Replacements in an antibody Fv against a phage protein

Target, a phage protein (possibly one domain of it): MVKMRTFTFYDEGAEAEENKVKTVEALSFKKAVKSFQGGTKSKQVRVEWEAKKGGLYEKIQQLPYGRSKKIGR

Starting Fv, numbered sequentially along each chain: VH: EVQLVESGGGLVQPGGSLRLSCVASGLTPGEGDSSWVRQAPGKGLEWVSAIDEEDDDKYYSDSVKGRFTISRDSSMNTLYLQMDSLRVEDTAVYFCARDPEGERIRFLGNGLRLNYWGQGTLVTVSS VL: QSVVTQPPSVSAAPGQKVTISCSGGSFNFEFTAVSWYQQLPGTAPKLLIYDNNQRPSGIPDRFSGSKSGTSATLDITGLQTGDEADYYCGTEDGIKNTGVFGGGTKLTVL

The predicted pose of the binder on its target:
């Protein structure tokens, strides 16, 4: 069963200080990133969320998600 | 003891379809990542697809996106790969692989960690 | 665009050391963790190293890994004839979150 989770985005590139840390409630990582990315011009963001079995997942996500850039092929 | 056993490979014509299965034992369903990796005869490893067992997010290489569908049945601890519109270049041994780290903290943000592998199933696409 | 690159082959005598490199020319590779896999002839791959330098249980410490910037290495010391295999590095594309492998390196022990 998949439940809503809290994803915390650390956006060093945000212009205003209050936008440097934002949270998104989403059913999955992809949905969280897609929801977040429309509100930033940053090319990269750090994301943290709680693992279901305890501890934190952390990723560095390049934006925009899903764009066709020929990286790592 | 962890075991991954693939099945469903075979000979198929271009444009055809096959469904691969991978039955896992010794691993908890709903944790970590499950992946398909293929290897064409005499070639290197190619990552094909993965599914996040916690949130059901699915990922595909550009070479298979739109043609292959990864899925799982947690009650049977089984991973699937539905392969449609098959091409000669899809000919390969297909391995399932599993990262069971659902209970372990991942500290590096990005990475690939395939702890367990099956023995593979051969898919031959030939006209 | 970038490709994860490995030398196609390396060789050394038993007891010696080899270093296998894995490099990407992209920003994405710099921020990703690298894993290494051994594939003995006719077998499935086996995880040797994860998260740049961690060994899973059962992997002897003569296998070691490191990563710096856009390059990663696998060091194998005390080479044995049983180490003759193909070696792959693997990582993640940070935009699409898809896996990618290097082209592989064939190790010959002479």
């Amino acid at each position: 069963m998949v439940k809503m989770r809290t994803f915390t985005f650390y956006d060093e590139g945000a212009e205003a200080e209050e936008n440097k840390v934002k949270t998104v409630e989403a059913l999955s990582f992809k949905k969280a990133v897609k929801s977040f990315q429309g509100g930033t011009k940053s090319k990269q963001v750090r994301v943290e969320w709680e693992a279901k079995k305890g501890g934190l997942y952390e990723k560095i996500q390049q934006l925009p998600y899903g764009r066709s850039k020929k990286i790592g092929r | 003891e962890v075991q991954l056993v693939e099945s469903g490979g075979g000979l198929v014509q271009p444009g055809g379809s096959l469904r691969l299965s991978c039955v896992a034992s010794g691993l908890t369903p709903g944790e970590g990542d499950s992946s398909w990796v293929r290897q064409a005869p005499g070639k290197g490893l190619e990552w094909v697809s993965a599914i996040d067992e916690e949130d059901d997010d699915k990922y595909y290489s550009d070479s298979v996106k739109g043609r292959f569908t990864i899925s799982r049945d947690s009650s049977m601890n089984t991973l699937y790969l539905q392969m449609d519109s098959l091409r000669v270049e899809d000919t390969a041994v297909y391995f399932c692989a599993r990262d069971p780290e659902g209970e372990r903290i991942r500290f590096l943000g990005n990475g690939l960690r395939l702890n367990y592998w099956g023995q593979g199933t051969l898919v031959t696409v030939s006209s | 665009q970038s490709v994860v690159t490995q030398p196609p082959s390396v060789s050394a005598a038993p007891g010696q050391k080899v270093t296998i490199s894995c490099s990407g020319g992209s920003f994405n590779f710099e921020f990703t963790a690298v894993s290494w896999y051994q594939q003995l002839p006719g077998t499935a791959p086996k995880l040797l190293i994860y998260d740049n330098n961690q060994r899973p249980s059962g992997i002897p410490d003569r296998f070691s890994g490191s990563k710096s910037g856009t390059s990663a290495t696998l060091d194998i010391t005390g080479l044995q004839t049983g180490d003759e295999a193909d070696y792959y590095c693997g990582t993640e594309d940070g935009i699409k979150n898809t896996g990618v492998f290097g082209g592989g390196t064939k190790l010959t022990v002479l």

All structures and binding effects here were computed, and would need experiments to confirm them.

Round 1. With heavy-chain Tyr59Asn, the complex was predicted to be far less stable than with the starting design. The CDR-H2 tyrosine had rested against target Lys30, and the variant could not be placed reliably. Asparagine probably lacked the broad surface that a ring offers to lysine's hydrocarbon stem.

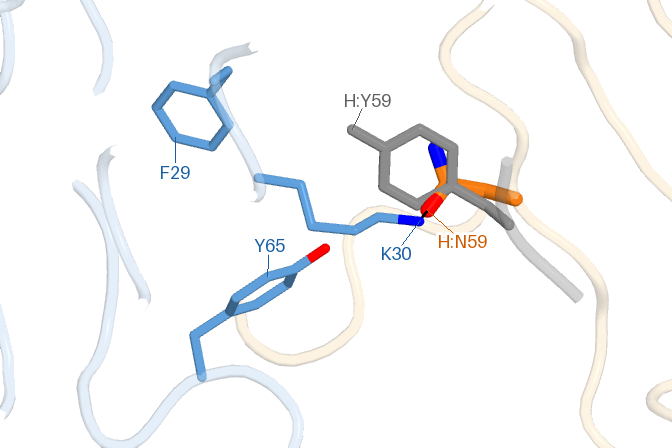
Heavy-chain Tyr59Asn near target Phe29, Lys30 and Tyr65, with the old side chain gray, the new one orange and target residues blue. Throughout, dashed lines are the polar contacts of just the one model drawn; a bond that most other predictions lack is treated as absent in the text.

Round 2. Light-chain Gly94Glu appeared to impair predicted binding severely. This CDR-L3 glycine had hydrogen-bonded through its backbone to target Gln61 and the backbone of Gln62. No dependable arrangement emerged, perhaps because a long, charged side chain fitted poorly where the backbones met.

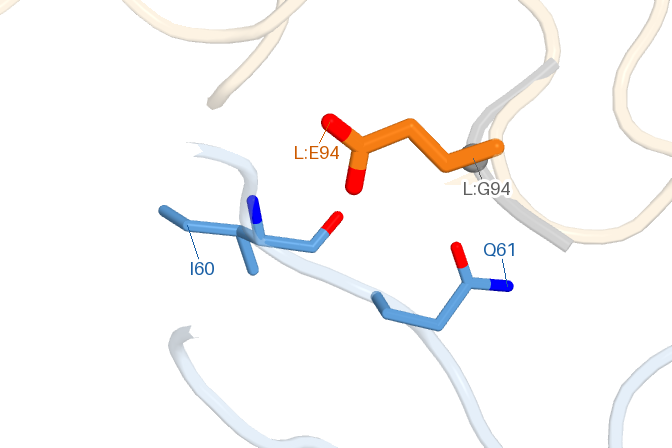
Light-chain Gly94Glu, overlaid on the earlier pose, beside target Ile60 and Gln61.

Round 3. The takeaway for heavy-chain Asp57Phe + heavy-chain Gly109Glu + light-chain Glu92Leu was that computed binding deteriorated sharply. Asp57 had hydrogen-bonded to target Ser28 and the Lys30 backbone, Glu92 had formed a salt bridge with target Lys59, and Gly109 had only grazed the target. Hydrophobic side chains could not supply those polar bonds, but the pose was uncertain and no single replacement could be blamed.

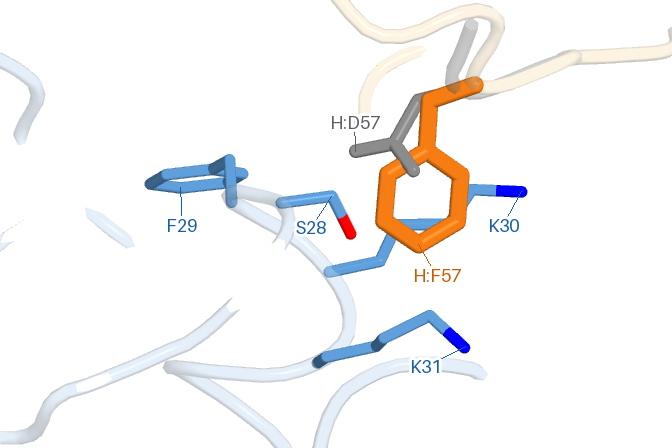
Heavy-chain Asp57Phe, overlaid on the earlier pose, with target Ser28 through Lys31.

Round 4. For heavy-chain Tyr59Ile + heavy-chain Leu108Tyr + light-chain Ser26Thr, the predicted verdict was an impaired binder. Leu108 had brushed target Glu58, while Ser26 had made no consistent contact. Removing the ring beside target Lys30 was a plausible cause, although the variant's placement was too doubtful to tell.

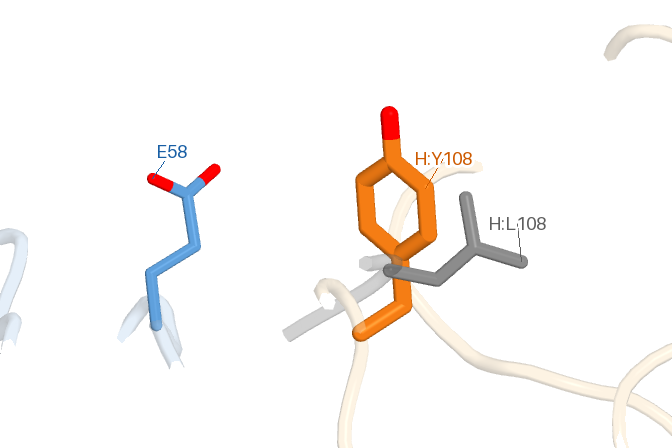
Heavy-chain Leu108Tyr beside target Glu58.

Round 5. Taken as a set, heavy-chain Asp57Tyr + light-chain Ser26Phe + light-chain Asp93Ser appeared to strongly disfavor modelled binding. Ser26 had lacked a steady partner and Asp93 had only skimmed target Ile71. Suspicion therefore fell on losing Asp57's hydrogen bonds, but no trustworthy structure supported that inference.

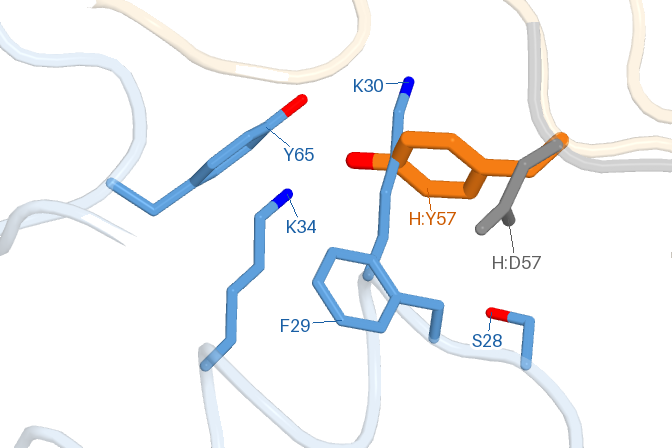
Heavy-chain Asp57Tyr, overlaid on the earlier pose, near target Ser28, Phe29 and Lys30.

Round 6. Once the binder acquired light-chain Phe31Trp + Lys96Val + Asn97Tyr, the complex was expected to be much less stable. Phe31 had lain against target Ile60, Asn97 had hydrogen-bonded to target Gln61, and Lys96 had been peripheral. Larger rings may have crowded the site, though the new geometry was unresolved.

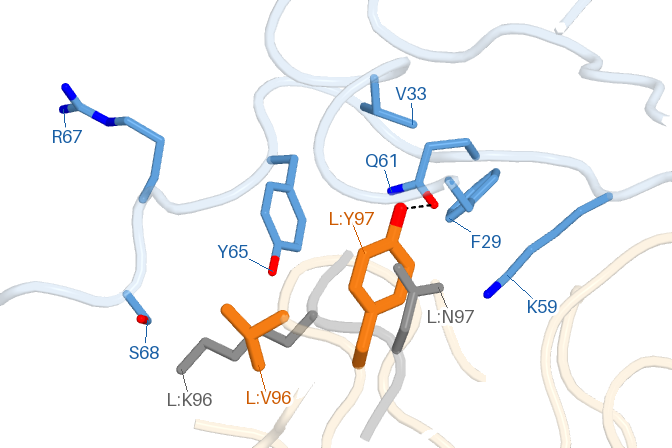
Light-chain Asn97Tyr and Lys96Val near target Gln61, Tyr65 and Ser68.

Round 7. Heavy-chain Tyr59Lys appeared to impair computed binding. The lysine gave up the packing on target Lys30 and merely grazed target Tyr65. The Fv shifted, losing backbone hydrogen bonds from heavy-chain Lys58 to target Lys30 and from light-chain Ile95 to target Gln61. The ring again seemed to matter, and the starting design remained the current lead.

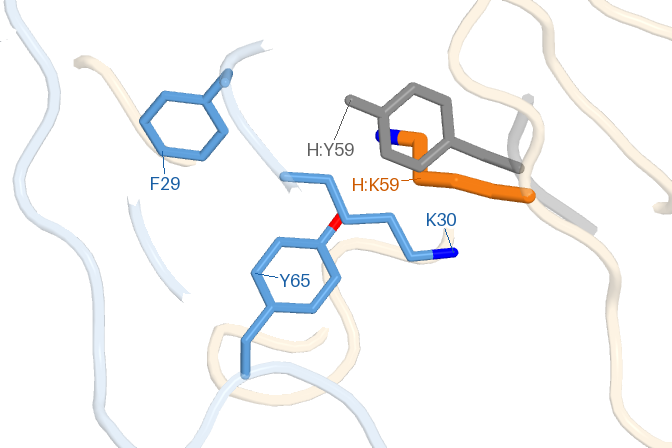
Heavy-chain Tyr59Lys with target Phe29, Lys30 and Tyr65.

Round 8. The takeaway for heavy-chain Phe107Arg was that predicted binding improved. Both side chains only brushed target Glu58, so the benefit was probably indirect. As the pose shifted, heavy-chain Glu103 gained a salt bridge to target Lys59 and packing against target Tyr57, and heavy-chain Asn110 also met Lys59. Heavy-chain Asp55 lost its salt bridge to target Arg5, and light-chain Phe31 left target Ile60. The replacement was carried forward.

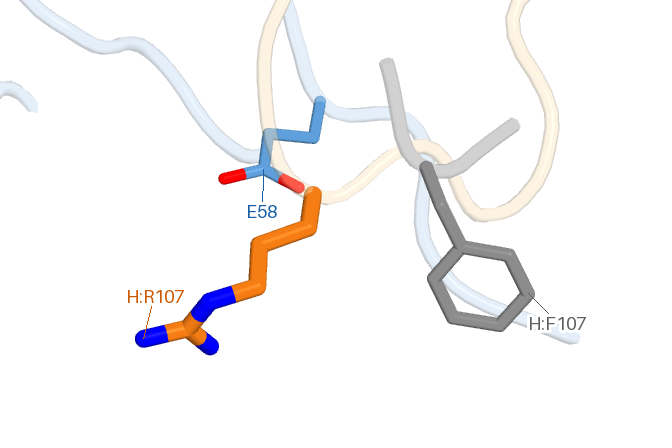
Heavy-chain Phe107Arg beside target Glu58, with the old binder overlaid on the new pose.

Round 9. The computed verdict on heavy-chain Arg106Leu was a badly impaired binder. Its own contact with target Glu58 stayed marginal and explained little. Elsewhere, heavy-chain Glu103 lost its salt bridge and heavy-chain Asp55 its hydrogen bond to the target Phe29 backbone, suggesting that the arginine helped position the loops.

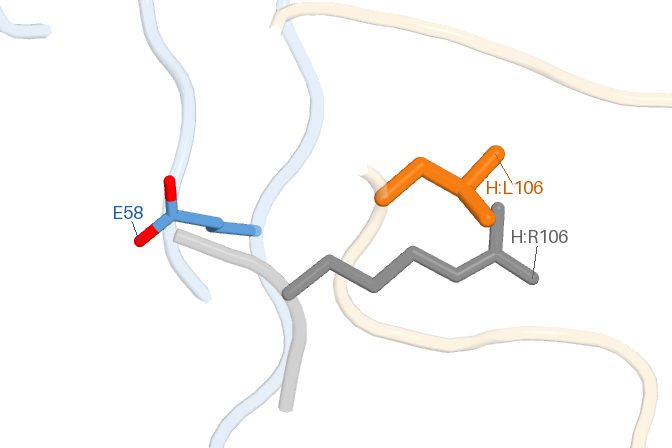
Heavy-chain Arg106Leu beside target Glu58.

Round 10. On its own, heavy-chain Asp55Ser appeared to greatly disfavor predicted binding. Aspartate had sat against target Ser28 and hydrogen-bonded to the Phe29 backbone, whereas serine scarcely reached Ser28. Target Phe29 began a helix, where exposed backbone NH groups probably suited a carboxylate better than a short hydroxyl side chain.

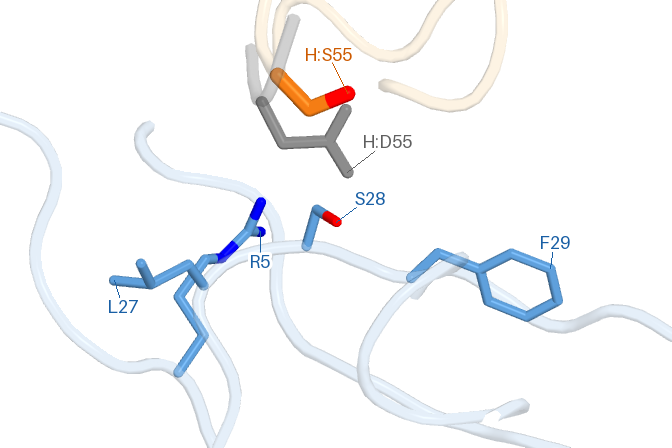
Heavy-chain Asp55Ser with target Arg5, Leu27, Ser28 and Phe29.

Round 11. With light-chain Asn28Asp + Phe31Met + Glu92Gly, the modelled complex was far less stable. In the current lead, these residues had met target Gln62, Gln44 and Lys59, respectively. Glycine could not keep the Lys59 salt bridge, but the effects were inseparable and no convincing pose was found.

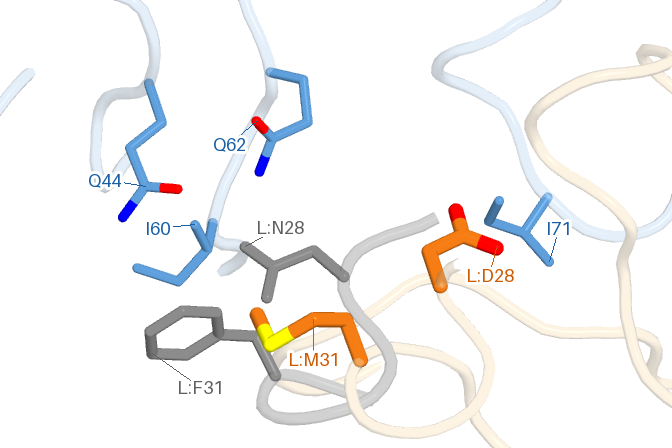
Light-chain Asn28Asp and Phe31Met near target Gln44, Ile60, Gln62 and Ile71.

Round 12. Light-chain Gly94Ser appeared to have essentially no effect on predicted binding. Serine preserved the backbone hydrogen bonds to target Gln61 and Gln62, so a small side chain seemed to fit. Heavy-chain Glu103 lost its hold on target Tyr57 and Lys59 without evident net cost. The current lead kept glycine.

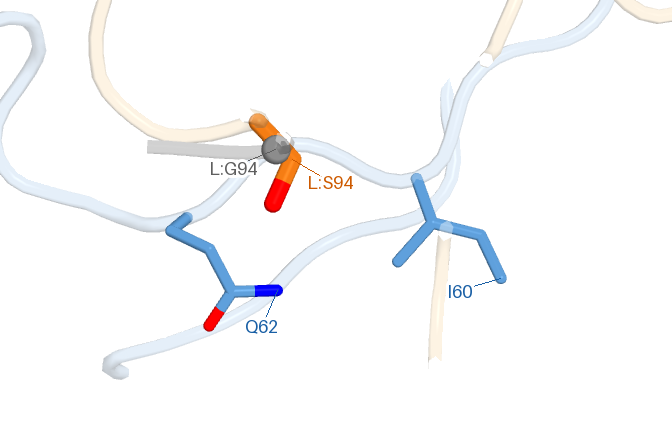
Light-chain Gly94Ser beside target Ile60 and Gln62.

Round 13. For light-chain Ile95Phe, the takeaway was that computed binding improved. Isoleucine had leaned on target Gln62 and Arg67; phenylalanine also reached Leu63 and Gly66, while its backbone hydrogen-bonded to target Gln61 and Gly66. Neighboring light-chain Lys96 gained a backbone hydrogen bond to target Tyr65. The broader ring probably seated CDR-L3 more closely against this target loop, and it joined the current lead.

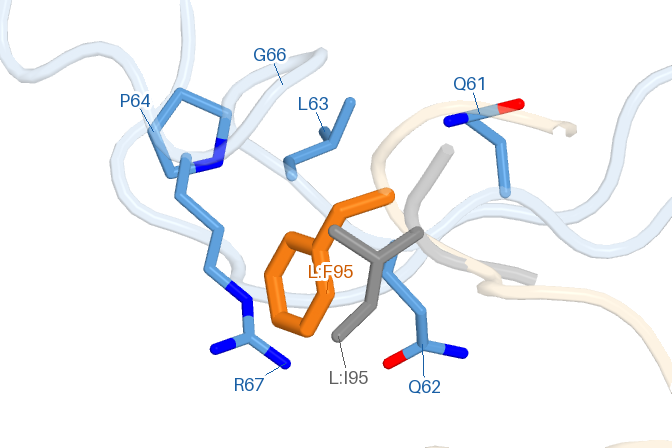
Light-chain Ile95Phe among target Gln61, Gln62, Leu63, Gly66 and Arg67.

Round 14. The entry for heavy-chain Ile105Gly was a much poorer predicted binder. Isoleucine had packed against target Leu56, while glycine made no lasting contact. The Fv moved, and backbone hydrogen bonds from heavy-chain Glu54 to target Lys52 and heavy-chain Arg106 to target Glu58 disappeared. Lost packing and a floppier CDR-H3 may both have contributed.

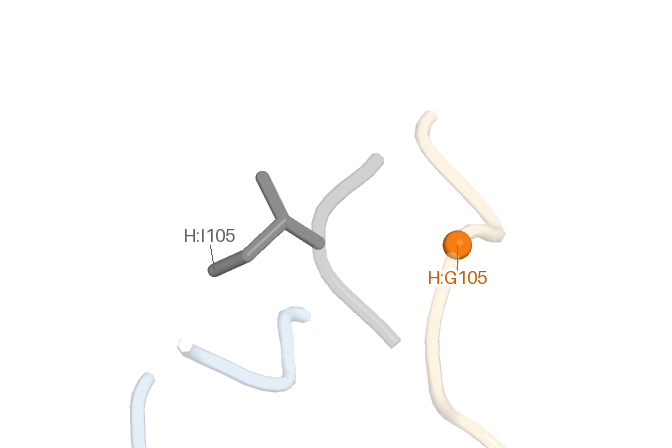
Heavy-chain Ile105Gly, with the old binder overlaid on the new pose and no target residue close enough to draw.

Round 15. Taken together, heavy-chain Glu54Asp + heavy-chain Tyr59Gly + light-chain Glu92Ala appeared to heavily disfavor modelled binding. Glu54 had formed a salt bridge with target Arg5 and hydrogen bonds with target Lys52 and Tyr57. Aspartate may have fallen short, but the partners of target Lys30 and Lys59 were removed too, and the variant had no well-defined placement.

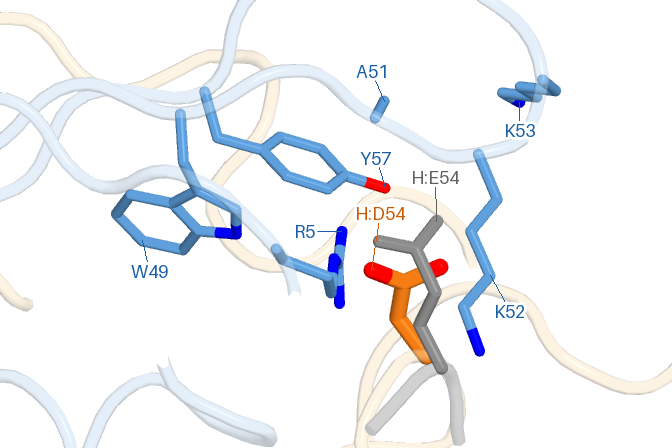
Heavy-chain Glu54Asp, overlaid on the earlier pose, near target Arg5, Lys52 and Tyr57.

Round 16. With heavy-chain Gly102Arg + heavy-chain Gly109Leu + light-chain Gly94Thr, the complex was predicted to be more stable. Gly109 had hardly reached target Ile60, whereas leucine packed against target Trp49 and Tyr57 and paired its backbone with that of Glu58. Thr94 kept glycine's backbone bonds and added packing and a hydrogen bond with target Gln62. Arg102 found no steady partner, and heavy-chain Glu103 lost its contacts with target Trp49, Tyr57 and Lys59. Leucine plausibly suited that aromatic patch better than glutamate, though no replacement was tested alone. All three were kept.

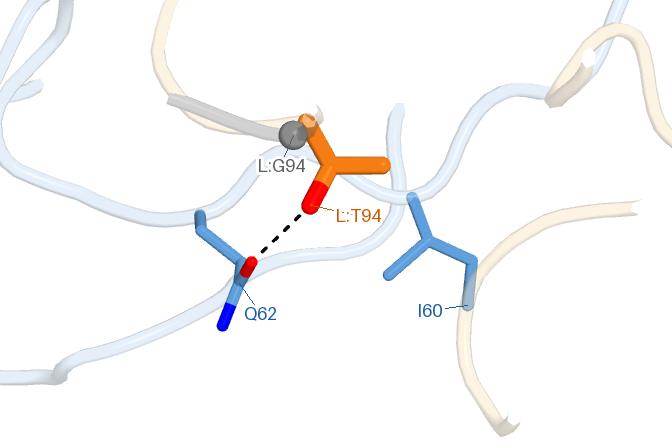
Light-chain Gly94Thr beside target Ile60 and Gln62.

Round 17. Heavy-chain Asp55Pro appeared to impair computed binding greatly. Proline lost the contacts with target Ser28 and Phe29, and heavy-chain Glu31 lost its salt bridge to target Lys53. As with serine, the missing carboxylate was a likely cause, perhaps compounded by backbone strain. The current lead was unchanged.

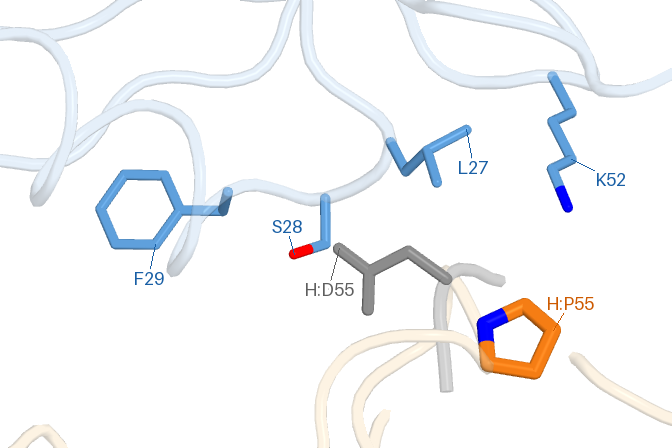
Heavy-chain Asp55Pro near target Leu27, Ser28, Phe29 and Lys52.

The best design carried heavy-chain Gly102Arg + Phe107Arg + Gly109Leu and light-chain Gly94Thr + Ile95Phe. It was predicted to bind far better than the start, with a confidently modelled interface.

Final sequence: VH: EVQLVESGGGLVQPGGSLRLSCVASGLTPGEGDSSWVRQAPGKGLEWVSAIDEEDDDKYYSDSVKGRFTISRDSSMNTLYLQMDSLRVEDTAVYFCARDPERERIRRLLNGLRLNYWGQGTLVTVSS VL: QSVVTQPPSVSAAPGQKVTISCSGGSFNFEFTAVSWYQQLPGTAPKLLIYDNNQRPSGIPDRFSGSKSGTSATLDITGLQTGDEADYYCGTEDTFKNTGVFGGGTKLTVL

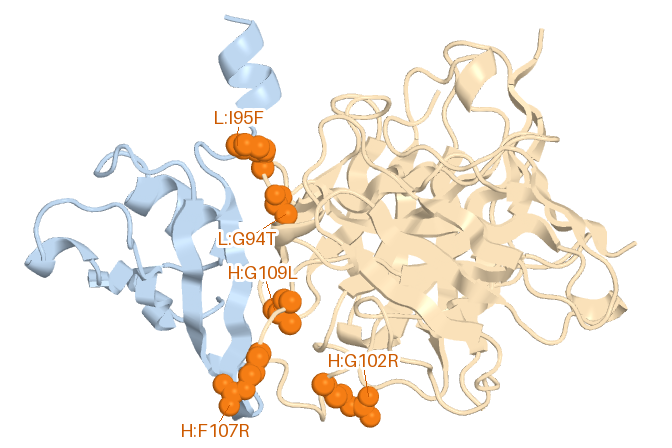
The final complex, with the target pale blue, the binder pale orange and side chains differing from the start as orange spheres.

On the heavy chain, the predictions favored acidic residues at polar sites: Glu31 for target Lys53, Glu54 for target Arg5, Lys52 and Tyr57, and Asp55 and Asp57 for the start of the target helix at Phe29. They preferred aromatic Tyr59 against target Lys30. In CDR-H3 they favored Ile105, Arg106 and Arg107, probably partly for loop positioning, and the best design placed hydrophobic Leu109 on target Trp49 and Tyr57 and polar Asn110 at the target Ile60 backbone.

On the light chain, the favored pattern was acidic Glu92 opposite target Lys59, Phe31 on target Gln44 and Ile60, a small uncharged residue at 94 and aromatic Phe95, with CDR-L3 hydrogen-bonding along target Gln61 to Gly66. The predictions argued against glutamate at light-chain 94, removing the heavy-chain Tyr59 ring or Asp55 carboxylate, and glycine at heavy-chain 105 or leucine at 106. Replacing heavy-chain Glu54, heavy-chain Asp57 or light-chain Glu92 was also disfavored, though only ever tested alongside other changes.